The target was a bacterial endonuclease, or possibly one domain of it, with this sequence: MPYDLVFDVNRTLVRVQVKCAWFDPSRGNHVVDNRRTKTNRRAMIREVYRPSDFEFALAYVSDRDLFYVFPVDVFISYASEIHLVEADKRQRKPRSAEYRDA

The starting binder was a nanobody of 121 residues: QVQLVESGGGLVQPGGSLRLSCAASGIKIRRSIVGWYRQAPGKQRELVARSYSAYNKDYADSVKGRFTISRDNDKSTVYLQMNSLKPEDTAVYYCNIVTAGTGRFRFDESWGQGTQVTVSS

Modelled complex:
Amino acid sequence: MPYDLVFDVNRTLVRVQVKCAWFDPSRGNHVVDNRRTKTNRRAMIREVYRPSDFEFALAYVSDRDLFYVFPVDVFISYASEIHLVEADKRQRKPRSAEYRDA
Amino acid sequence: QVQLVESGGGLVQPGGSLRLSCAASGIKIRRSIVGWYRQAPGKQRELVARSYSAYNKDYADSVKGRFTISRDNDKSTVYLQMNSLKPEDTAVYYCNIVTAGTGRFRFDESWGQGTQVTVSS
């Protein structure tokens, strides 16, 4: 299944993929992968999600106990990982900040 | 608290057009599913259009090609452009927003009070 959860909100089905973010000490921010890992008999493959796979992705930042909520179109629009800036020091706000649920 | 205010309804002749607006306060719709529903007298409320994002949208078969849902995330406003209107489009139209709850893993739903659309010759 390309999603982890389904919510039924008064006749609207909301399929949700949940990802855990990790802290990247070399960059000083949190990172979440916007691809799925599949394993076949011979290899581990990273696949991009499709717009039809879910409605939202939730990126959980466990050391801050908070979520980022991304519509699928936004989530897959990043070329690779998504940078989540939680540090007090920052040079500029990333686009991902608009999806922070705090 | 979230408040939704619809506008743009009215009386129009068949073949005419209307643009409905839904102004949302107390919420950023960037992280929301937004939609329009309608209810004719004596009928159940039915989905007209739903937008999960700028590109991921659903339409009822009866309105495909005639109605367009859109949004302005910066203004927290949802729109429904209704073209080629027919008498069977006559209904009260309701704005609906589903969004993630602040600080908790849940989704909340809000409804507007509705705006009347009447298509009559």
């Amino acid at each position: 299944m390309p999603y982890d959860l389904v919510f039924d909100v008064n006749r609207t089905l909301v399929r949700v993929q949940v990802k855990c973010a990790w802290f990247d000490p070399s960059r000083g921010n949190h990172v979440v992968d916007n691809r799925r890992t599949k394993t076949n008999r011979r290899a581990m493959i990273r696949e991009v999600y499709r717009p039809s796979d879910f409605e939202f992705a939730l990126a959980y930042v466990s050391d801050r106990d908070l979520f980022y909520v991304f519509p699928v179109d936004v989530f897959i629009s990043y070329a690779s990982e998504i940078h989540l800036v939680e540090a007090d020091k920052r040079q500029r706000k990333p686009r991902s900040a608009e999806y922070r649920d705090a | 608290q979230v408040q939704l205010v619809e506008s743009g309804g009215g009386l129009v002749q068949p073949g005419g057009s209307l643009r409905l607006s839904c102004a949302a306060s107390g919420i950023k719709i960037r992280r929301s599913i937004v939609g329009w529903y309608r209810q004719a007298p004596g009928k159940q409320r039915e989905l007209v259009a739903r937008s999960y994002s700028a590109y991921n949208k659903d339409y009822a078969d009866s309105v495909k090609g005639r109605f367009t849902i859109s949004r302005d995330n910066d203004k927290s406003t949802v729109y429904l452009q209704m073209n080629s209107l027919k008498p069977e489009d006559t209904a009260v139209y309701y704005c609906n927003i589903v969004t993630a709850g602040t600080g908790r893993f849940r989704f909340d739903e809000s409804w507007g009070q509705g705006t009347q659309v009447t298509v009559s010759s």

The site was centred on target strands bearing the hydrophobic residues Phe7, Val9, Val14, Phe56, Leu58, Phe67 and Val69. It also included target Tyr99 and the acidic Glu55, Asp73, Glu98 and Asp101. The nanobody met this surface with all three of its binding loops, CDR1, CDR2 and CDR3.

All structures and outcomes here came from computational prediction, and none was measured. Each trial mutated the binder and was compared with the reference, the best design up to that point. Numbering runs sequentially along each chain and follows no antibody scheme.

Trial 1 changed arginine 30 to serine in CDR1 and tyrosine 52 to tryptophan in CDR2. Arg30 had lain against target Glu98 and Tyr99, forming a salt bridge with the glutamate, and Tyr52 had rested on target Glu55. The variant ranked about level with the starting design and was not kept. Ser30 hydrogen-bonded to target Glu98 and Trp52 still met target Glu55, so the new residues may simply have stood in for the old.

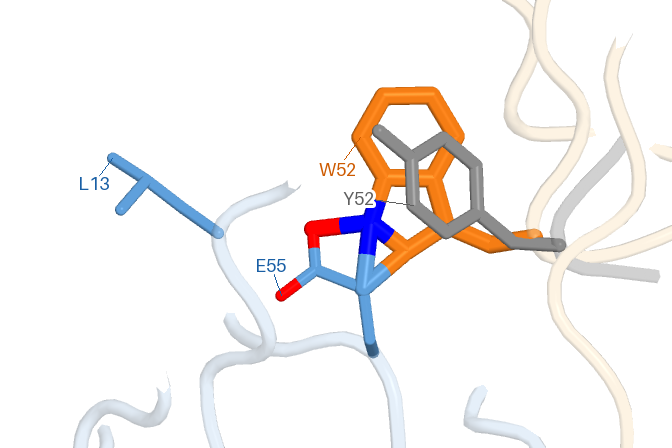
Tyrosine 52 to tryptophan near target Leu13 and Glu55, with the old side chain in gray, the new one in orange and target residues in blue. These views use one predicted model apiece and draw its polar contacts as dashes; the discussion ignores those that don't recur across predictions.

Trial 2 changed arginine 31 to tyrosine in CDR1 and valine 98 to tyrosine in CDR3. Arg31 had touched target Val69 and Tyr99 and paired with the charge of target Asp101, while Val98 had touched target Val9. The design ranked better and became the reference. Tyr31 kept the arginine's neighbours, added target Pro71, and hydrogen-bonded to target Asp101 and the backbone of target Arg100. Tyr98 reached target Asn10, which also gained a hydrogen bond from the binder's framework Tyr37 and lost one from its Glu109. Broader packing by the rings probably helped, though the credit could not be divided.

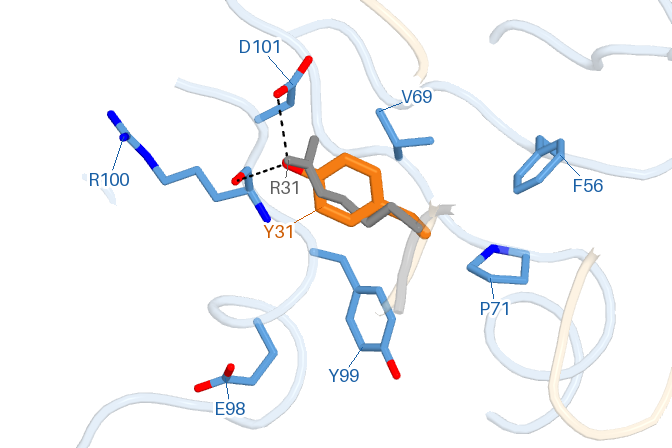
Arginine 31 to tyrosine, with target Val69, Pro71, Tyr99, Arg100 and Asp101.

Trial 3 changed tyrosine 31 to lysine, replacing the ring that lay among target Val69, Pro71, Tyr99 and Asp101. The predicted effect was negative. Lys31 retained target Val69, Tyr99 and the backbone hydrogen bond, but lost target Pro71 and Asp101. A flexible, positive side chain was apparently a poor substitute for the ring and its hydroxyl, even near an acidic residue.

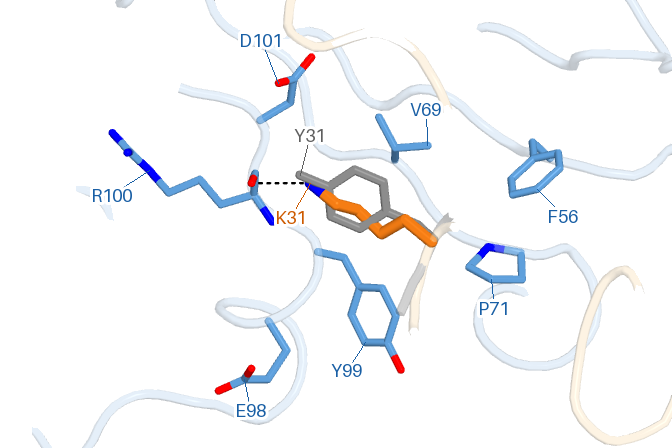
Tyrosine 31 to lysine, with target Val69, Pro71, Tyr99, Arg100 and Asp101.

Trial 4 changed tyrosine 31 to tryptophan, putting a larger ring among the same target residues. This variant scored below the reference. Trp31 lay against target Val69, Tyr99 and Asp101, but missed target Pro71 and made neither of the tyrosine's hydrogen bonds. Binder Phe105 also lost target Leu5 and Phe67. Aromatic character alone seemed insufficient at this position.

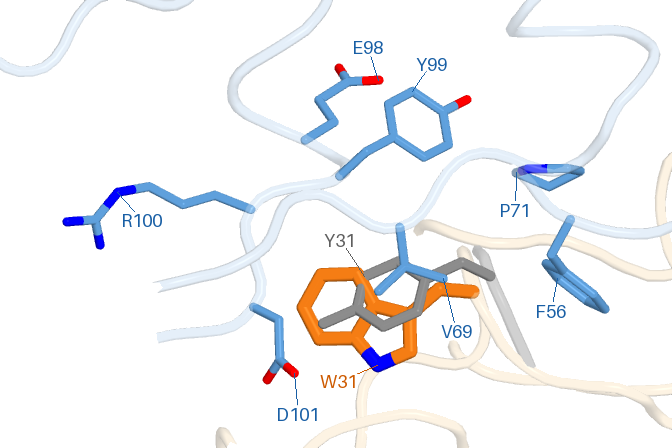
Tyrosine 31 to tryptophan, among target Val69, Pro71, Tyr99 and Asp101.

In trial 5, the mutation was tyrosine 55 to histidine in CDR2, where the tyrosine had leaned on target Asp73. The ranking was essentially unchanged, and the reference stayed. His55 hydrogen-bonded to that aspartate through both backbone and side chain, perhaps an even trade for the lost packing.

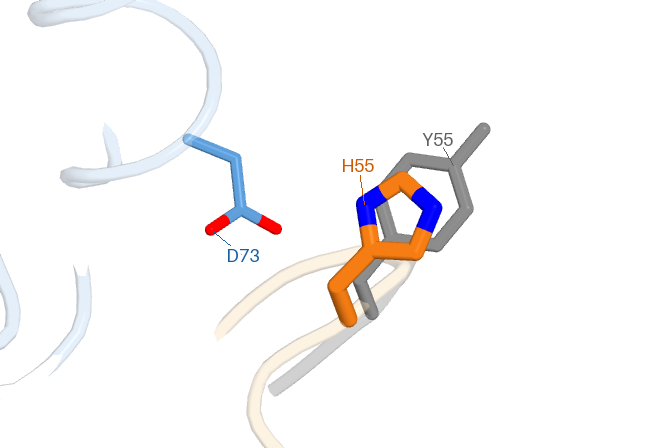
Tyrosine 55 to histidine, beside target Asp73.

Trial 6 combined arginine 50 to lysine in CDR2 with tyrosine 98 to isoleucine. Arg50 had touched and hydrogen-bonded to target Thr12, and Tyr98 had covered target Val9 and Asn10. The pair ranked worse. Lys50 preserved the arginine's contacts, whereas Ile98 met target Val9 and Thr12 and left Asn10. The hydrogen bonds from binder Tyr37 to target Asn10 and from binder Tyr31 to target Asp101 also disappeared. The cost may have come from a wider shift in the interface, which either mutation could have caused.

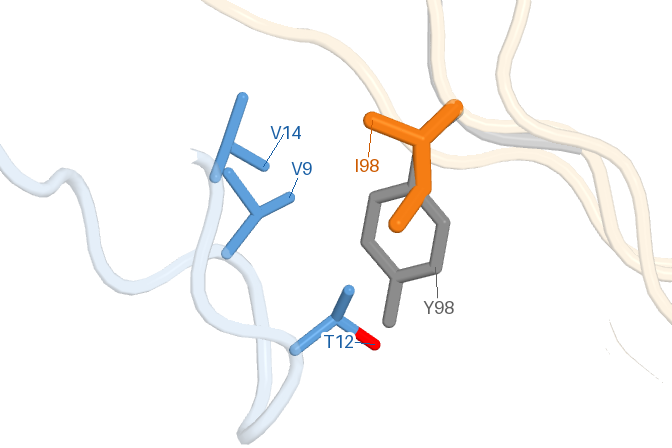
Tyrosine 98 to isoleucine near target Val9, Thr12 and Val14, with the old binder laid onto the new pose.

Trial 7 changed serine 53 to leucine in CDR2 and glycine 101 to arginine in CDR3. Ser53 had sat against target Pro71 and hydrogen-bonded to target Asp73, while Gly101 had only grazed target Asp101. The design scored far below the reference. It could not be placed reliably on the target, so its contacts were unknown. Both mutations replaced small residues with bulky ones, and either could have crowded the interface.

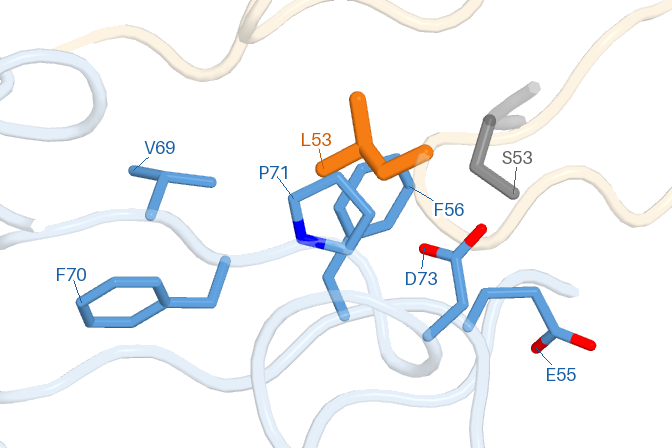
Serine 53 to leucine, with the variant laid onto the earlier design's pose near target Glu55, Phe56, Pro71 and Asp73.

Trial 8 paired serine 53 to leucine with arginine 50 to tyrosine, replacing the side chains that hydrogen-bonded to target Asp73 and Thr12, respectively. The predicted effect was strongly negative, and again no dependable arrangement of the complex emerged. Suspicion fell on the shared Leu53, which is larger than serine and has no hydroxyl, although it was never tested alone.

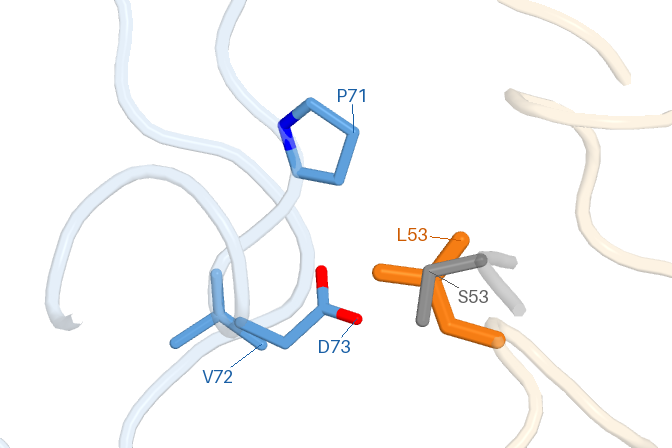
Serine 53 to leucine, with target Pro71, Val72 and Asp73.

Trial 9 combined arginine 30 to serine with asparagine 56 to arginine in CDR2. Arg30 had its salt bridge to target Glu98 and contact with target Tyr99, while Asn56 had scarcely reached target Glu55 and Val72. The variant ranked better, and both mutations were carried forward. Ser30 stayed against its predecessor's neighbours and hydrogen-bonded to the side chain and backbone of target Glu98. Arg56 formed a salt bridge with target Glu55 and a hydrogen bond to the backbone of target Leu13. Since Ser30 had been part of a neutral pair in trial 1, Arg56 was the likelier source of the gain, but no variant isolated it.

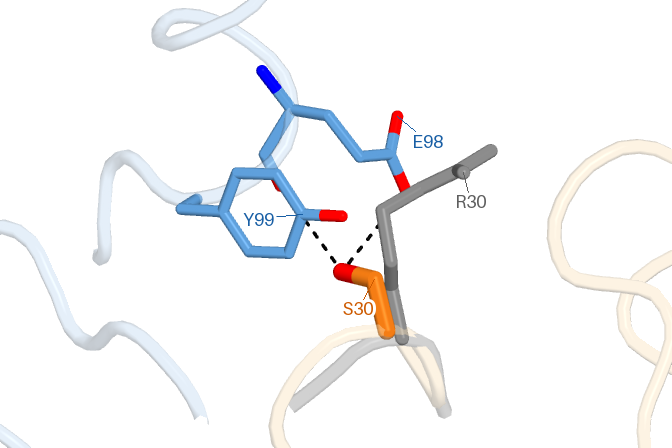
Arginine 30 to serine, beside target Glu98 and Tyr99.

Trial 10 changed alanine 100 to leucine in CDR3. The alanine had made only glancing contact with target Val69 and Asp101. The design scored above the reference and replaced it. Leu100 reached target Phe7 and Leu58, and nearby binder Thr102 gained contact with target Phe67 and a hydrogen bond to target Asp101. The longer side chain probably buried hydrophobic surface that a methyl group could not cover.

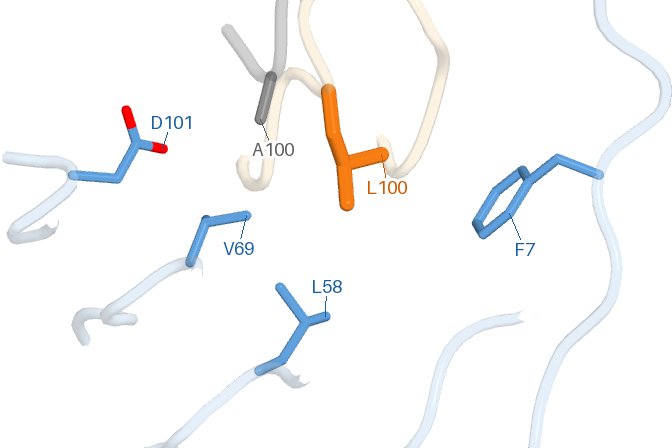
Alanine 100 to leucine, with target Phe7, Leu58, Val69 and Asp101.

Trial 11 changed leucine 100 to valine, shortening the side chain that rested on target Phe7 and Leu58. The result ranked far worse. Val100 touched target Phe56 instead, and binder Thr102 lost both of its new interactions. Valine is also hydrophobic, but it branches closer to the backbone, so reach and shape appeared to matter.

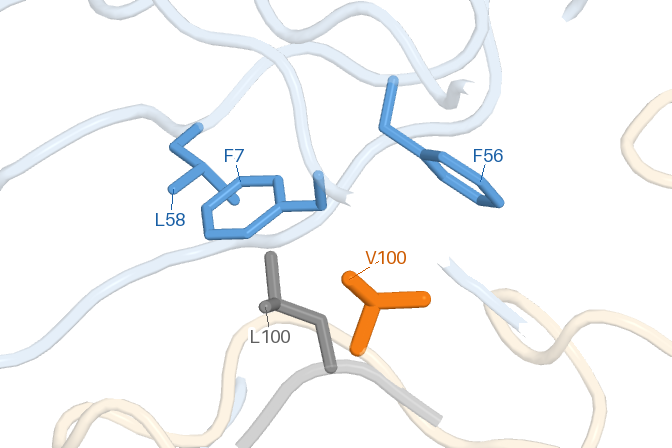
Leucine 100 to valine, with target Phe7, Phe56 and Leu58.

Trial 12 changed leucine 100 to aspartate, again at the contact with target Phe7 and Leu58. The predicted effect was negative. Asp100 left those residues and lay close to the like charge of target Asp101. Lost hydrophobic packing and repulsion probably outweighed a new salt bridge between binder Arg104 and target Asp65.

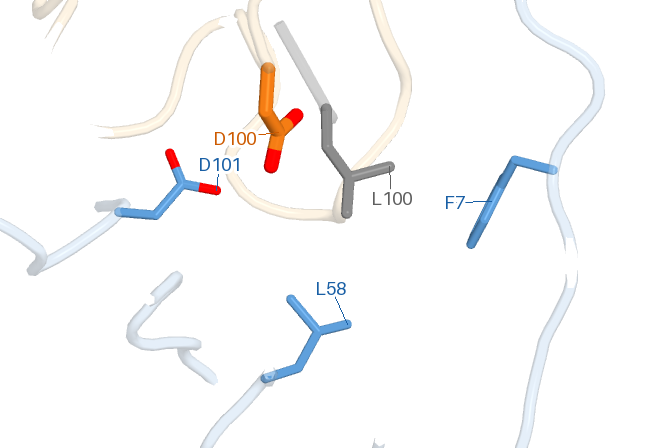
Leucine 100 to aspartate, with target Phe7, Leu58 and Asp101.

In trial 13, arginine 50 to serine accompanied leucine 100 to asparagine. The arginine had hydrogen-bonded to target Thr12, and the leucine had covered target Phe7 and Leu58. The variant scored far below the reference. Ser50 made no lasting contact, Asn100 only brushed target Val69 and Asp101, and binder Thr102 and Phe105 both lost target Phe67. Asparagine is near leucine in size but polar, which plausibly suited this patch poorly, though Ser50 may have contributed.

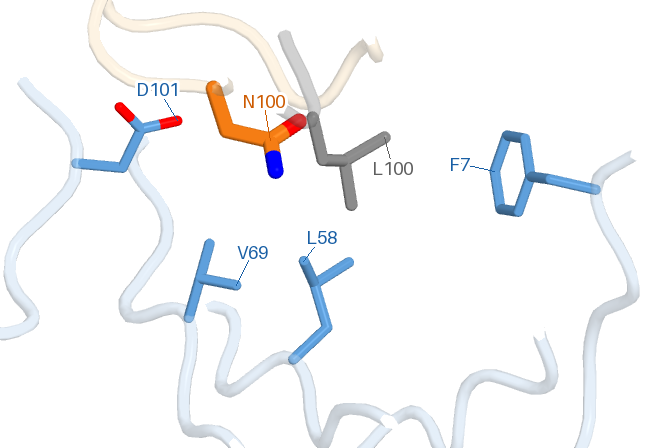
Leucine 100 to asparagine, with target Phe7, Leu58, Val69 and Asp101.

Trial 14 changed tyrosine 31 to phenylalanine and, in CDR2, aspartate 58 to isoleucine. Tyr31 had combined its ring contacts with a hydrogen bond to target Asp101, while Asp58 had hardly met target Thr12. The design ranked worse. Phe31 lost that bond and target Pro71, Ile58 found no stable partner, and binder Ser30 came away from target Glu98. This was consistent with a role for the tyrosine hydroxyl, although the second mutation prevented a clean test.

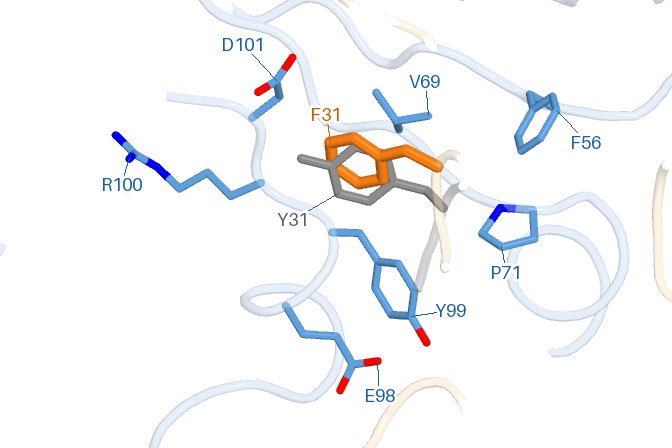
Tyrosine 31 to phenylalanine, with target Val69, Pro71, Glu98, Tyr99 and Asp101.

Trial 15 changed arginine 50 to leucine and tyrosine 98 to threonine. Arg50 had hydrogen-bonded to target Thr12, and Tyr98 had lain on target Val9 and Asn10, by now hydrogen-bonding to the latter. The variant scored about the same as the reference and was not adopted. Leu50 had no consistent contact, and Thr98 only skimmed the tyrosine's former partners. Those interactions thus seemed dispensable in this design, and the local contacts did not explain why this pair was tolerated when that of trial 6 was not.

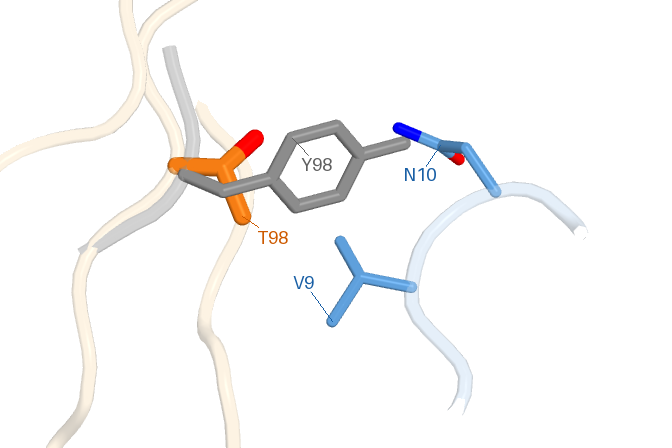
Tyrosine 98 to threonine, beside target Val9 and Asn10.

Trial 16 made two CDR3 mutations, threonine 102 to glycine and aspartate 108 to glutamate. Thr102 had touched target Phe67 and hydrogen-bonded to target Asp101, whereas Asp108 had no regular partner on the target. The predicted effect was neutral, leaving the reference in place. Gly102 bonded to target Asp101 through its backbone, Glu108 remained unengaged, and binder Leu100 added target Val16 and Val69. These adjustments may have made up for the missing threonine side chain.

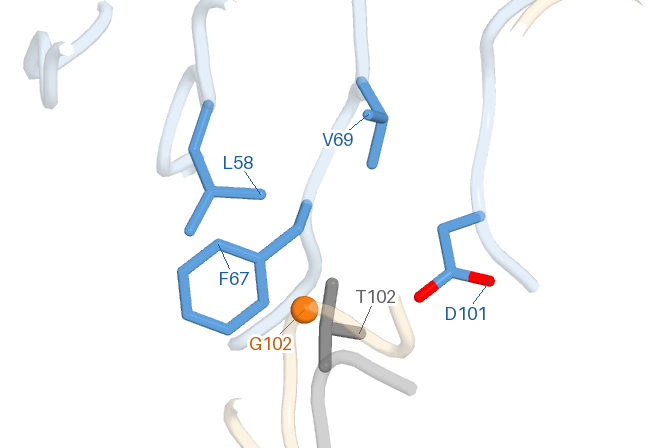
Threonine 102 to glycine, with target Leu58, Phe67, Val69 and Asp101.

Trial 17 changed serine 53 to lysine and tyrosine 55 to asparagine. In this reference, Ser53 had lightly touched target Pro71, Val72 and Asp73, and Tyr55 had rested on target Pro51 and Asp73. The pair ranked far worse. Lys53 pressed against target Pro71 and Asp73, Asn55 kept little contact, and binder Ala54 lost its backbone hydrogen bond to target Asp73. As in trials 7 and 8, a larger residue at position 53 may have displaced the loop, though losing the Tyr55 ring could also have mattered.

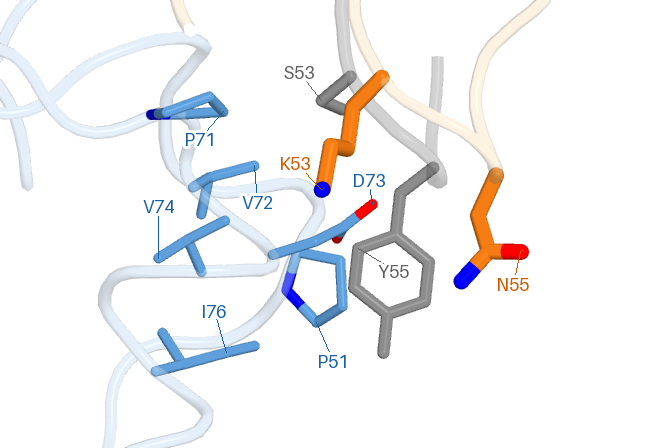
Serine 53 to lysine and tyrosine 55 to asparagine, with target Pro51, Pro71, Val72 and Asp73.

Trial 18 combined tyrosine 31 to valine with phenylalanine 105 to arginine in CDR3. Tyr31 had met target Val69, Pro71, Tyr99 and Asp101, and Phe105 had nestled against target Phe7, Leu58 and Phe67. The design scored below the reference. Val31 retained only target Val69 and Tyr99, and Arg105 barely reached target Phe7. Shrinking one side chain and bringing a charge to a hydrophobic patch were both plausible costs, and the trial could not separate them.

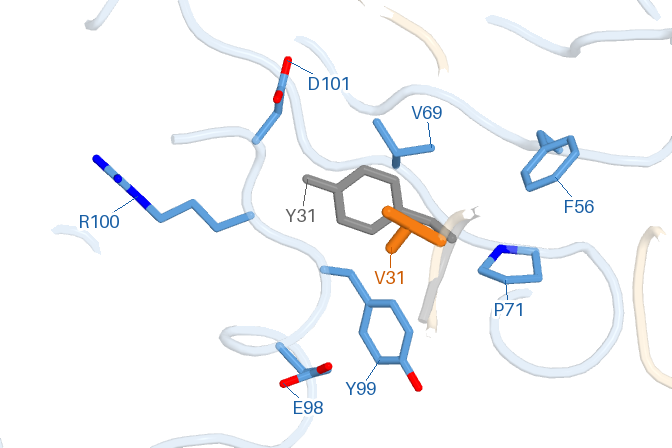
Tyrosine 31 to valine, among target Val69, Pro71, Tyr99 and Asp101.

Trial 19 changed serine 30 to glutamine and leucine 100 to tyrosine. Ser30 had hydrogen-bonded to target Glu98 and touched target Tyr99, while Leu100 had rested on target Phe7 and Leu58. The predicted effect was negative. Gln30 kept the bond to the backbone of target Glu98 but lost the one to its side chain. Tyr100 held the leucine's contacts and added target Val69, yet binder Phe105 lost target Leu58. The larger ring may have competed with Phe105 for room, or the glutamine may have fitted less well.

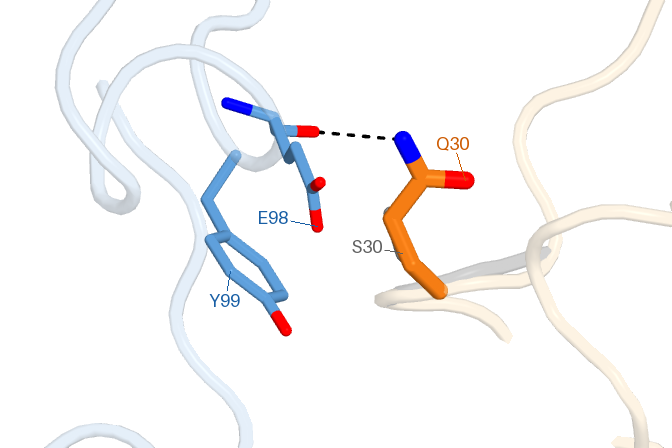
Serine 30 to glutamine, beside target Glu98 and Tyr99.

The best design overall was the reference established in trial 10: QVQLVESGGGLVQPGGSLRLSCAASGIKISYSIVGWYRQAPGKQRELVARSYSAYRKDYADSVKGRFTISRDNDKSTVYLQMNSLKPEDTAVYYCNIYTLGTGRFRFDESWGQGTQVTVSS

It carried arginine 30 to serine, arginine 31 to tyrosine, asparagine 56 to arginine, valine 98 to tyrosine and alanine 100 to leucine. It ranked far better than the starting design, and its interface was predicted with confidence.

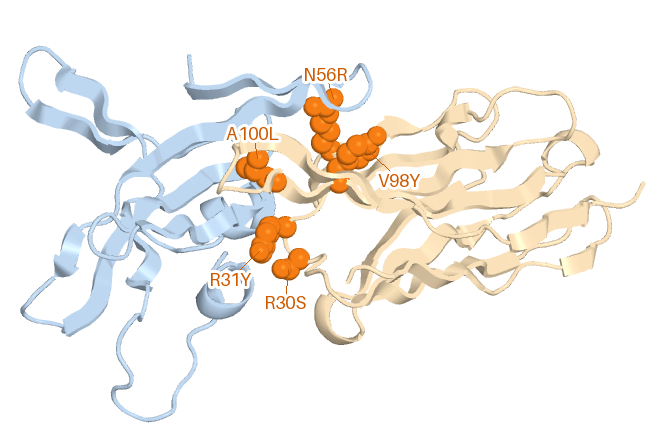
The whole final complex, with the target in pale blue, the binder in pale orange and the side chains that differ from the start as orange spheres.

Taken together, the predictions favored a binder that covered the target's hydrophobic strands with CDR3 and met the surrounding acidic residues with well-placed polar groups. The clearest preferences were leucine at binder position 100, reaching target Phe7 and Leu58, and tyrosine at position 31, combining ring packing with a hydrogen bond to target Asp101. Binder Phe105, Phe107 and Ile33 completed the hydrophobic cover, although none was tested alone. Evidence from paired mutations also favored arginine at 56 opposite target Glu55, serine at 30 beside target Glu98, and a small serine at 53 near target Pro71 and Asp73. Binder positions 50, 52, 55, 98 and 102 each tolerated at least one substitution.

The predictions disfavored shorter, polar or acidic replacements for Leu100 and every tested replacement for Tyr31, including the other aromatics. They also went against designs with a bulky residue at 53, tyrosine at 100 or arginine at 105, though each of those came with a second mutation.